# Fitting a helical minibinder to ribosomal protein uS17

Our target was archaeal uS17, a protein of the small ribosomal subunit. The site lay mostly on its strands, where isoleucine and aromatic side chains sat among charged ones.

Here is the target sequence: MVGIDVKEPKTKCDDPNCPFHGTLPVRGQILEGIVTSDKAERTITVERSFYKFIRKYERYEKRKSKITAHKPDCIEVKVGDSVKIAECRPLSKTKHFVVVEVKGES

And here is the 85-residue starting binder: GELRRIARMLRYAVRLAIRRGESARVVRELKLVHIAAREAVEMIERNGLHYLEAQVIRLVKRDLREVLRIARSRDVRRMIRRIIG

Folding the sequences together gives this model.
Amino acid sequence: MVGIDVKEPKTKCDDPNCPFHGTLPVRGQILEGIVTSDKAERTITVERSFYKFIRKYERYEKRKSKITAHKPDCIEVKVGDSVKIAECRPLSKTKHFVVVEVKGES
Amino acid sequence: GELRRIARMLRYAVRLAIRRGESARVVRELKLVHIAAREAVEMIERNGLHYLEAQVIRLVKRDLREVLRIARSRDVRRMIRRIIG
């Protein structure tokens, strides 16, 4: 099921879209970001900054993006937490990532 | 490489900022720089783009100078300055 190296949650859940306890397959690409919103049910917004290589100029530029991700019931998050998200099938028009790991503020 | 070492120092800086009670904004900005630096290390190493490492380091240091403007803890500020060089 989960073919990626992430820490399993300690809590179990009945969420069919949970990559650990449901049937939602995830792809191998893992992105990391910071939770900026957790107000919607089973959904969070994750902010990322990254340095993008611009081939034409052979230079890096700083970029920011926001990604909407599904939050399994077994993974608690709050605004400010570092999270890892994995790509999955579209769960909605704007949601095709799922949280697979949370790093608390420790 | 130097960027990899900077990324490790940024991990420590994030933890220090949390321990010293820096604002949520400071902690978030440091976390974002740390994540971006780690991703850049992987991309450079995977693609053999080591000649571009210095450009990324300059961008990381620029971002850290912005964080330094809002950080308040003496220990956190000292750590950021150490990374900047």
């Amino acid at each position: 099921m989960v073919g990626i190296d992430v820490k399993e949650p300690k809590t179990k859940c009945d969420d069919p879209n949970c990559p650990f306890h449901g049937t939602l397959p995830v792809r191998g690409q893992i992105l990391e970001g910071i939770v900026t919103s957790d107000k919607a049910e089973r959904t969070i917004t994750v902010e990322r900054s990254f340095y993008k290589f611009i081939r034409k100029y052979e230079r890096y530029e700083k970029r920011k993006s926001k990604i909407t991700a599904h939050k399994p019931d077994c993974i608690e998050v709050k605004v400010g937490d570092s999270v890892k998200i994995a790509e999955c099938r579209p769960l909605s028009k704007t949601k095709h990532f799922v949280v697979v790991e949370v790093k608390g503020e420790s | 490489g130097e960027l990899r070492r900077i990324a490790r120092m940024l991990r420590y800086a994030v933890r220090l900022a949390i321990r010293r009670g820096e604002s949520a904004r400071v902690v978030r900005e440091l976390k974002l720089v740390h994540i971006a630096a780690r991703e850049a290390v992987e991309m450079i190493e995977r693609n053999g783009l080591h000649y571009l490492e210095a450009q990324v380091i300059r961008l990381v240091k620029r971002d850290l100078r912005e964080v330094l403007r809002i950080a308040r803890s003496r220990d956190v500020r000292r750590m950021i300055r150490r990374i900047i060089g």

All the structures and binding effects we will discuss came from computation, and none was measured. Each design was made from the best one so far, which we will call the template, and compared with it.

At the start, the binder's helix 2 lay across target Glu32, Ile34 and Arg48, while helix 3 covered target Tyr51, Tyr60 and Lys62.

## 1. Positions 35, 38, 39 and 56

Mutating isoleucine 35 to asparagine, arginine 38 to serine, glutamate 39 to leucine and valine 56 to isoleucine made predicted binding worse. Helix 2 lost its packing against target residues 32 to 34 at position 35, along with salt bridges to target Glu32 and Arg48. These losses probably mattered most, since binder Ile56 kept the valine's partners.

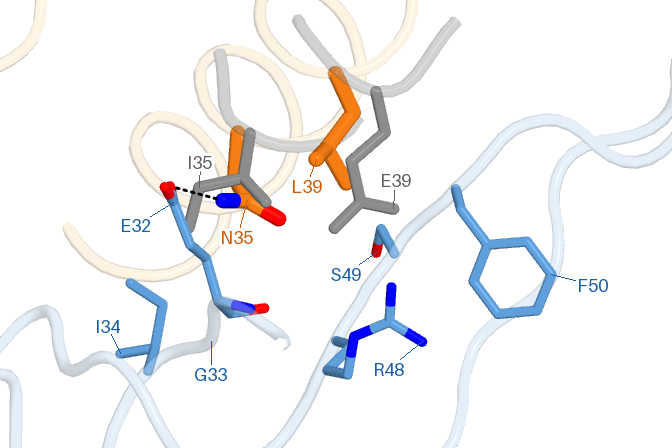
Isoleucine 35 to asparagine and glutamate 39 to leucine near target Glu32, Ile34 and Arg48, with old side chains gray, new ones orange and target residues blue. In every panel, a dashed line is a polar contact in that particular model; the description keeps to bonds found in a majority of the models.

## 2. Positions 40 and 63

The computed effect of alanine 40 to serine with aspartate 63 to lysine was strongly unfavorable. The binder could no longer be placed reliably. Its Asp63 had made a hydrogen bond to target Tyr51 and a salt bridge to target Lys62, so lysine plausibly turned attraction into repulsion.

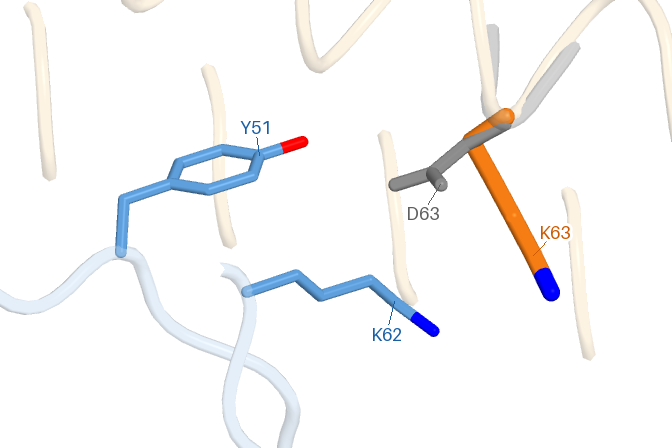
Aspartate 63 to lysine beside target Tyr51 and Lys62.

## 3. Positions 28, 35, 59 and 63

If we changed arginine 28 to asparagine, isoleucine 35 to serine, leucine 59 to arginine and aspartate 63 to lysine, the binder was expected to bind far worse. No dependable complex emerged. In the template, the first two positions touched target Ile34 and the other two target Tyr51, so both helices may have lost their footing.

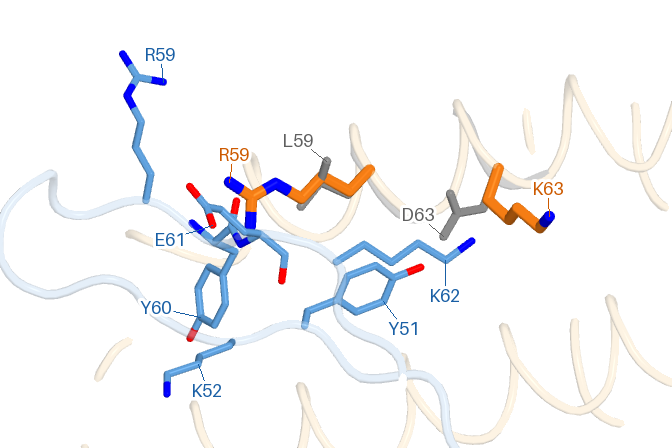
Leucine 59 to arginine and aspartate 63 to lysine, laid onto the template's pose near target Tyr51, Tyr60 and Lys62.

## 4. Positions 28, 36, 46 and 55

Compared with the template, the design carrying arginine 28 to isoleucine, alanine 36 to asparagine, arginine 46 to glutamate and glutamine 55 to valine showed a large loss of predicted affinity. Its placement was uncertain. Binder Ala36 had nestled against target Ser49 and Tyr51, where asparagine might not fit. Valine's side chain also could not replace the hydrogen bond from binder Gln55 to the backbone of target Tyr60.

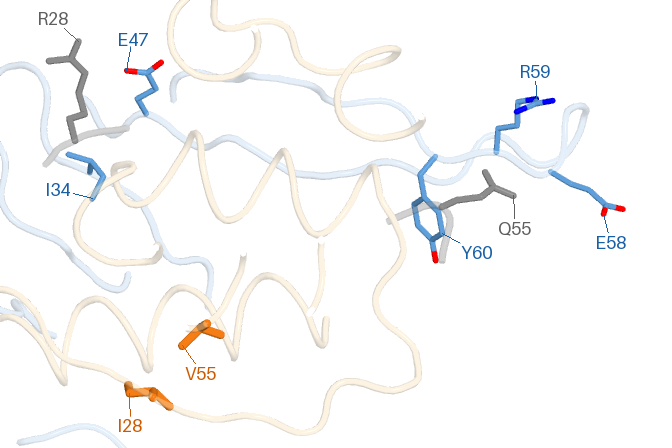
Glutamine 55 to valine and arginine 28 to isoleucine, overlaid on the template's pose near target Tyr60 and Ile34.

## 5. Positions 36, 39, 49 and 63

Modelled affinity was compromised by alanine 36 to valine, glutamate 39 to glutamine, leucine 49 to glutamate and aspartate 63 to glutamate. With no trustworthy structure, we could reason only from the template. Valine may have crowded target Ser49 and Tyr51, and glutamine lacked the charge that had paired with target Arg48.

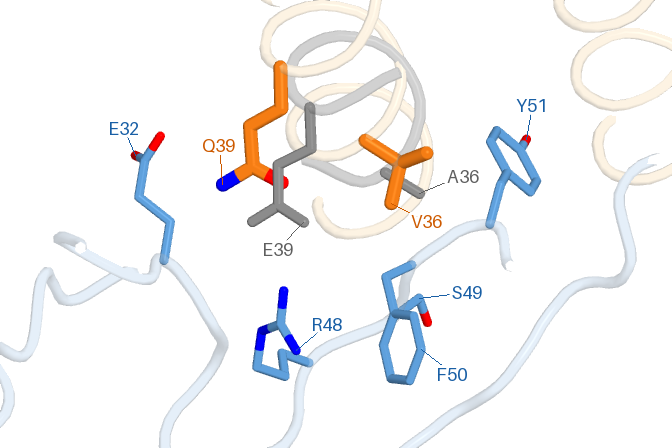
Alanine 36 to valine and glutamate 39 to glutamine near target Arg48, Ser49 and Tyr51.

## 6. Positions 35 and 40

Changing isoleucine 35 to tyrosine and alanine 40 to tyrosine made predicted binding far worse, and left the binding mode unresolved. Binder Ile35 had rested over target Gly33, while binder Ala40 just grazed target Tyr51. Large rings there may have held helix 2 away from the strands.

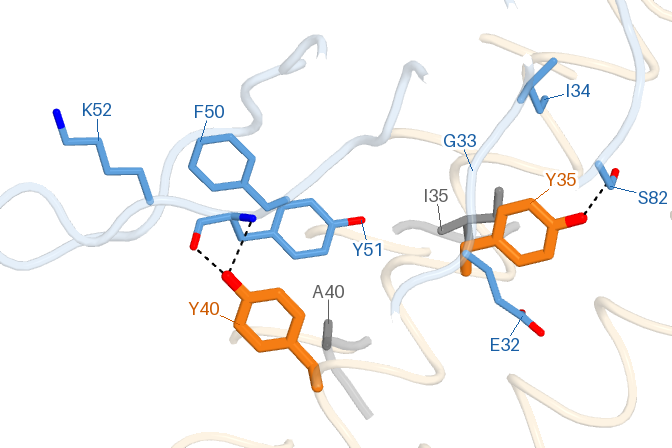
Isoleucine 35 to tyrosine and alanine 40 to tyrosine near target Gly33, Ile34 and Tyr51.

## 7. Positions 52 and 56

Leucine 52 to valine with valine 56 to leucine was computed to favor binding, and this became the template. On helix 3, Val52 kept target Tyr60 but let go of target Phe53, while Leu56 still met target Tyr51 and Tyr60. The contacts alone did not explain the gain.

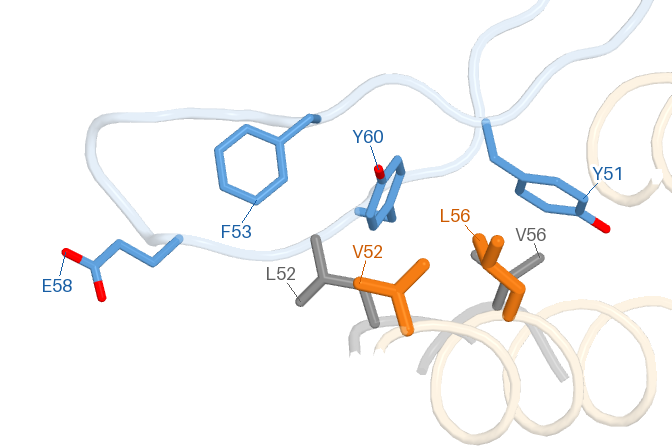
Valine 56 to leucine and leucine 52 to valine among target Tyr51, Phe53 and Tyr60.

## 8. Positions 31, 32, 56 and 60

If we mutated lysine 31 to isoleucine, leucine 32 to threonine, leucine 56 to phenylalanine and valine 60 to isoleucine, much weaker binding was expected. The binder shifted. Its position 31 lost a hydrogen bond to the backbone of target Gly80, and its positions 31, 32 and 35 all left target Ile34. New contacts, including packing against target Tyr51, apparently could not compensate.

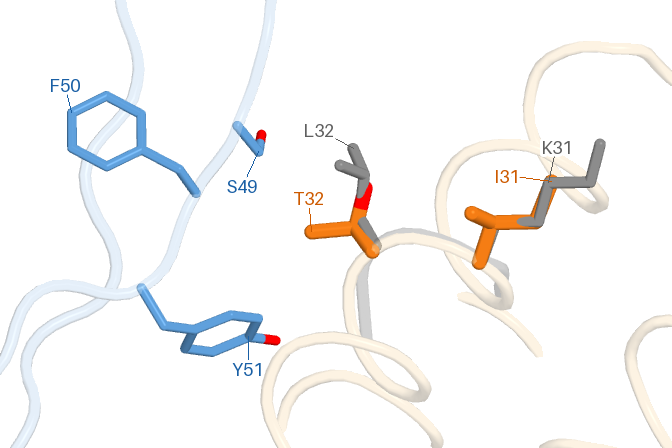
Leucine 32 to threonine and lysine 31 to isoleucine with target Ser49, Phe50 and Tyr51, the old binder laid onto the new pose.

## 9. Positions 18, 31, 40 and 59

Against the template, the design with isoleucine 18 to histidine, lysine 31 to tyrosine, alanine 40 to leucine and leucine 59 to histidine showed a steep drop in computed affinity. It found no convincing orientation. Binder Lys31 had reached target Gly80, and binder Leu59 had covered target Tyr51 and Tyr60, a surface that polar histidine may have suited less well.

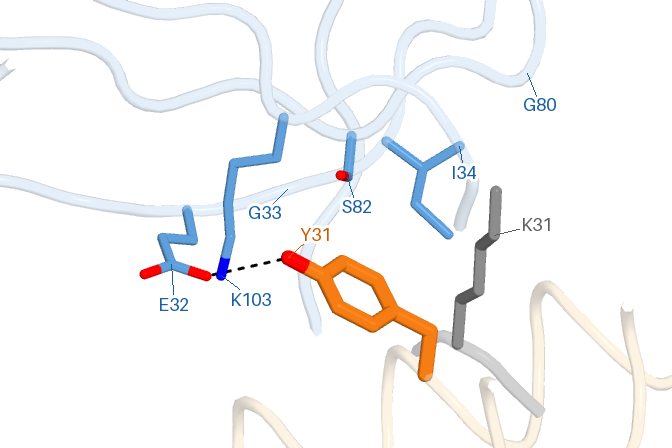
Lysine 31 to tyrosine near target Ile34 and Gly80.

## 10. Positions 32 and 55

Predicted affinity was severely compromised by leucine 32 to methionine and glutamine 55 to asparagine. Binder Met32 kept target Ile34 and Glu47 but lost target Arg48. Binder Gln55 had lain against target Arg59 and Tyr60, hydrogen bonding to the latter's backbone. Asparagine, one carbon shorter, made no lasting contact, suggesting that reach mattered.

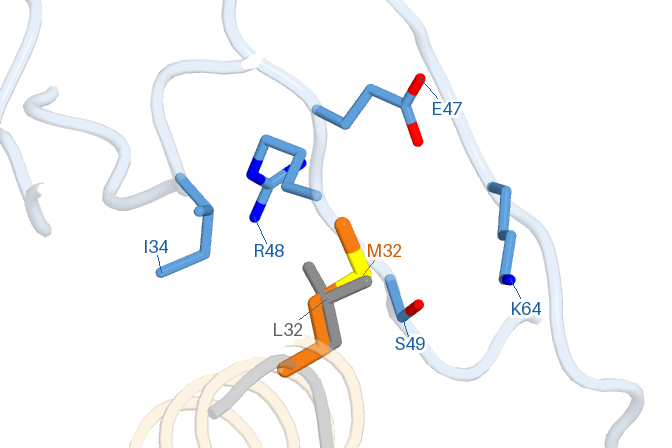
Leucine 32 to methionine near target Ile34, Glu47 and Arg48.

## 11. Positions 28 and 43

Mutating arginine 28 to isoleucine and methionine 43 to aspartate made modelled binding better, and both were carried forward. Binder Ile28 kept target Ile34 and added target Gly80, while binder Asp43 traded packing against target Tyr60 for a hydrogen bond. Binder Leu49 and Val52 also picked up target Phe53. Either mutation could have driven the gain.

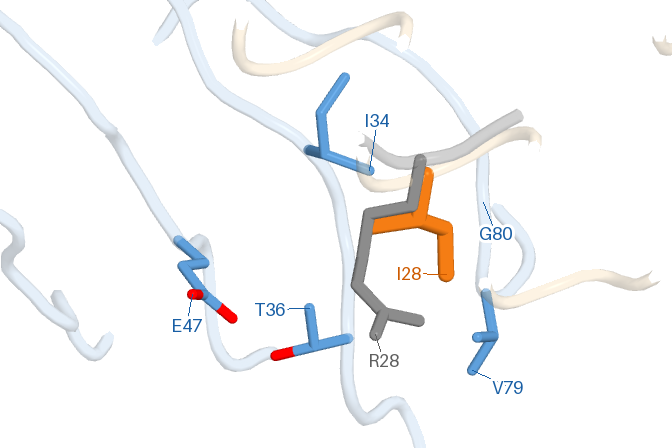
Arginine 28 to isoleucine near target Ile34, Val79 and Gly80.

## 12. Positions 32 and 56

The predicted effect of leucine 32 to histidine with leucine 56 to tyrosine was highly unfavorable. Binder His32 gained hydrogen bonds to target Glu47 and Ser49, and binder Tyr56 kept the leucine's partners. However, binder Asp43 lost its bond to target Tyr60, and helix 3 lost its packing against target Phe53. The larger rings may have disturbed the fit.

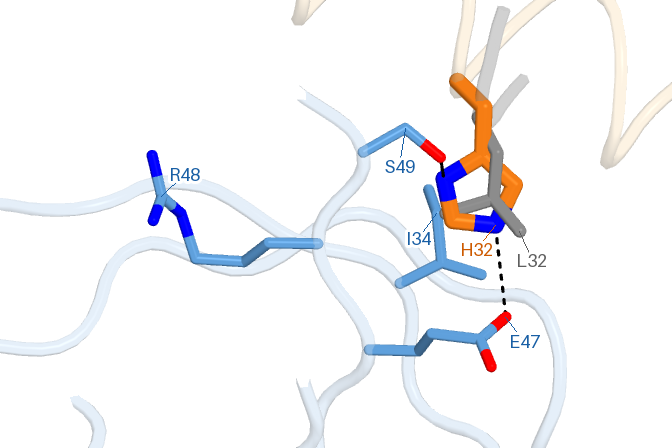
Leucine 32 to histidine beside target Ile34, Glu47 and Ser49.

## 13. Positions 32 and 39

If we changed leucine 32 to phenylalanine and glutamate 39 to lysine, the binder was predicted to bind far worse. The ring kept leucine's partners and added target Ser49. The likelier problem was lysine, which replaced the salt bridge to target Arg48 with a like charge. Binder Asp43 again lost its hydrogen bond.

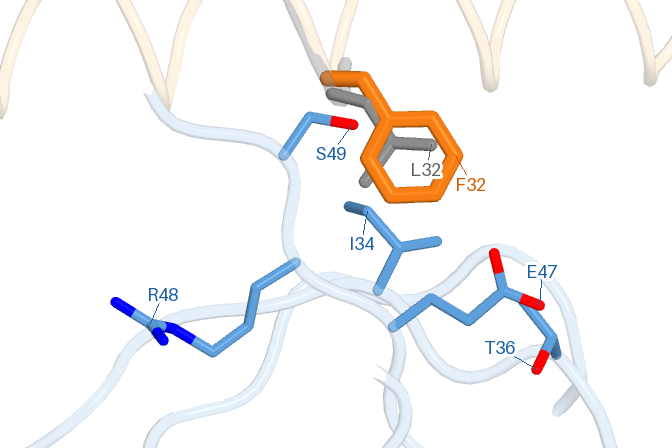
Leucine 32 to phenylalanine near target Ile34, Glu47, Arg48 and Ser49.

## 14. Positions 32, 49, 59 and 63

Relative to the template, the design carrying leucines 32, 49 and 59 to phenylalanine and aspartate 63 to serine showed a large loss of modelled affinity. The rings on helix 3 reached additional target residues, while binder Phe32 lost target Arg48. Serine hydrogen bonded to target Lys62 but gave up the salt bridge and the bond to target Tyr51, which extra packing apparently could not offset.

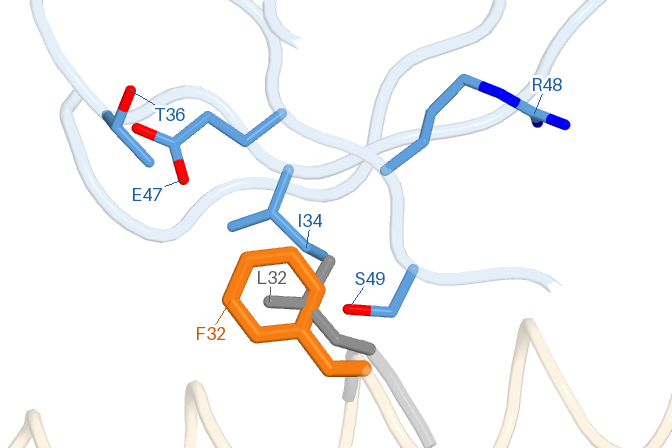
Leucine 32 to phenylalanine beside target Ile34 and Glu47.

## 15. Positions 32 and 35

Computed affinity was reduced by leucine 32 to phenylalanine with isoleucine 35 to lysine. The ring again added target Ser49, and lysine exchanged isoleucine's packing for a salt bridge to target Glu32. Meanwhile, binder Arg38 lost its own bridge to that glutamate, perhaps through competition, and binder Glu39 lost its bridge to target Arg48.

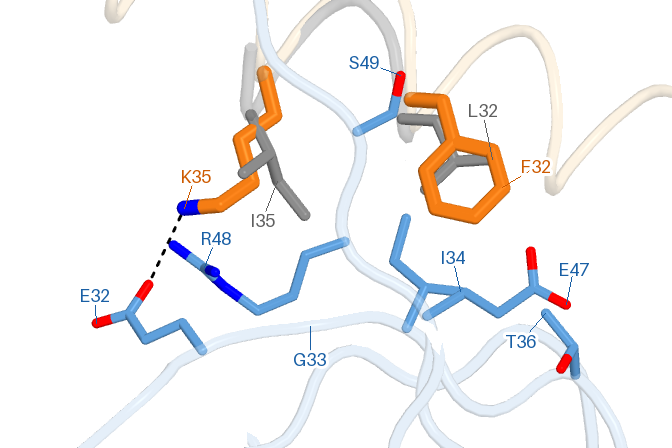
Leucine 32 to phenylalanine and isoleucine 35 to lysine near target Glu32, Ile34 and Arg48.

## 16. Positions 39 and 63

Changing glutamate 39 to glutamine and aspartate 63 to leucine made expected binding much worse. The modelled complex was unreliable. These acids had paired with target Arg48 and Lys62, so neutralizing both probably removed an anchor from each helix.

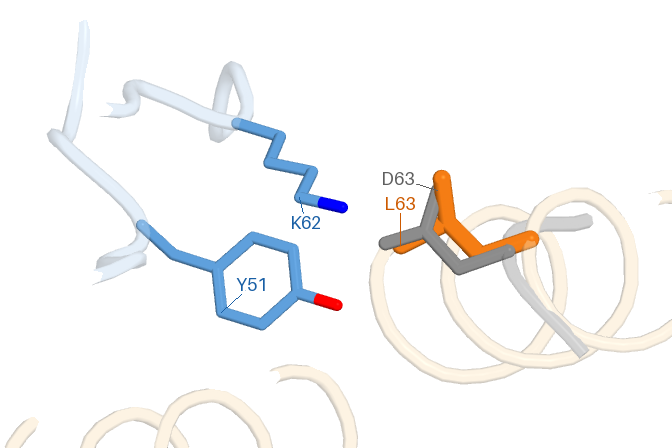
Aspartate 63 to leucine beside target Tyr51 and Lys62.

## 17. Positions 32, 33, 52 and 56

Together, leucine 32 to lysine, valine 33 to methionine, valine 52 to leucine and leucine 56 to valine were predicted to favor binding, giving a new template. Binder Lys32 still packed against target Ile34 and added a salt bridge to target Glu47, a plausible match for a carbon chain with a charged tip. Binder Met33 made no persistent contact. Positions 52 and 56 returned to their starting residues, with Leu52 also reaching target Glu58. No single mutation could take the credit.

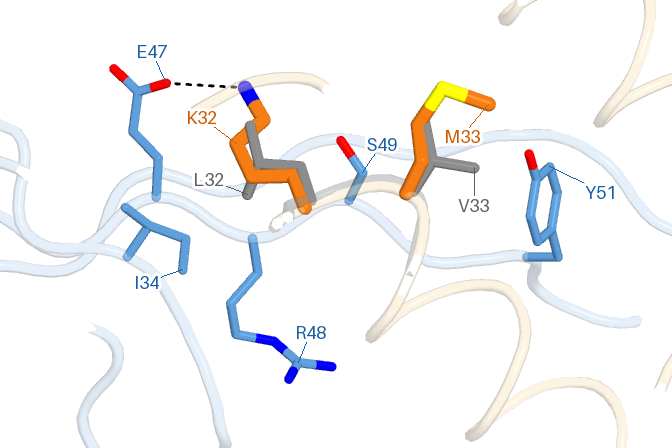
Leucine 32 to lysine and valine 33 to methionine near target Ile34, Glu47 and Tyr51.

## What the predictions favored

Design 17 was the best overall, with far better predicted binding than the start. It retained arginine 28 to isoleucine, leucine 32 to lysine, valine 33 to methionine and methionine 43 to aspartate.

Here is its sequence: GELRRIARMLRYAVRLAIRRGESARVVIELKKMHIAAREAVEDIERNGLHYLEAQVIRLVKRDLREVLRIARSRDVRRMIRRIIG

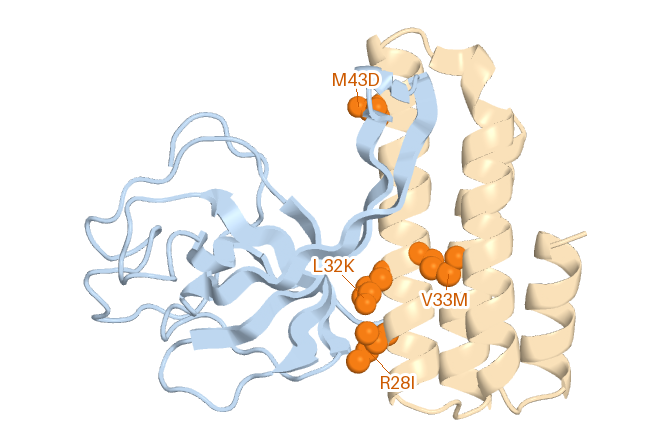
The final complex, with the target pale blue, the binder pale orange and side chains that differ from the start as orange spheres.

So what did this target want? Mutations always came in groups, so the answer for any one position was an inference. On helix 2, the predictions favored covering target Ile34 with binder Ile28, Ile35 and the carbon chains of Lys31 and Lys32. They also favored complementary charges, with binder Lys32, Arg38 and Glu39 facing target Glu47, Glu32 and Arg48, respectively. Small alanines suited binder positions 36 and 40, and Asp43 offered target Tyr60 a hydrogen bond.

On helix 3, they favored aliphatic side chains at 49, 52, 56, 59 and 60 over target Tyr51, Phe53 and Tyr60. Binder Gln55 supplied the reach to the target backbone, and binder Asp63 engaged both target Tyr51 and Lys62.

The designs to avoid, by these predictions, were those that removed the binder's acid at 39 or 63, shortened its Gln55, replaced its Ile35, or put aromatic rings where smaller side chains already fitted.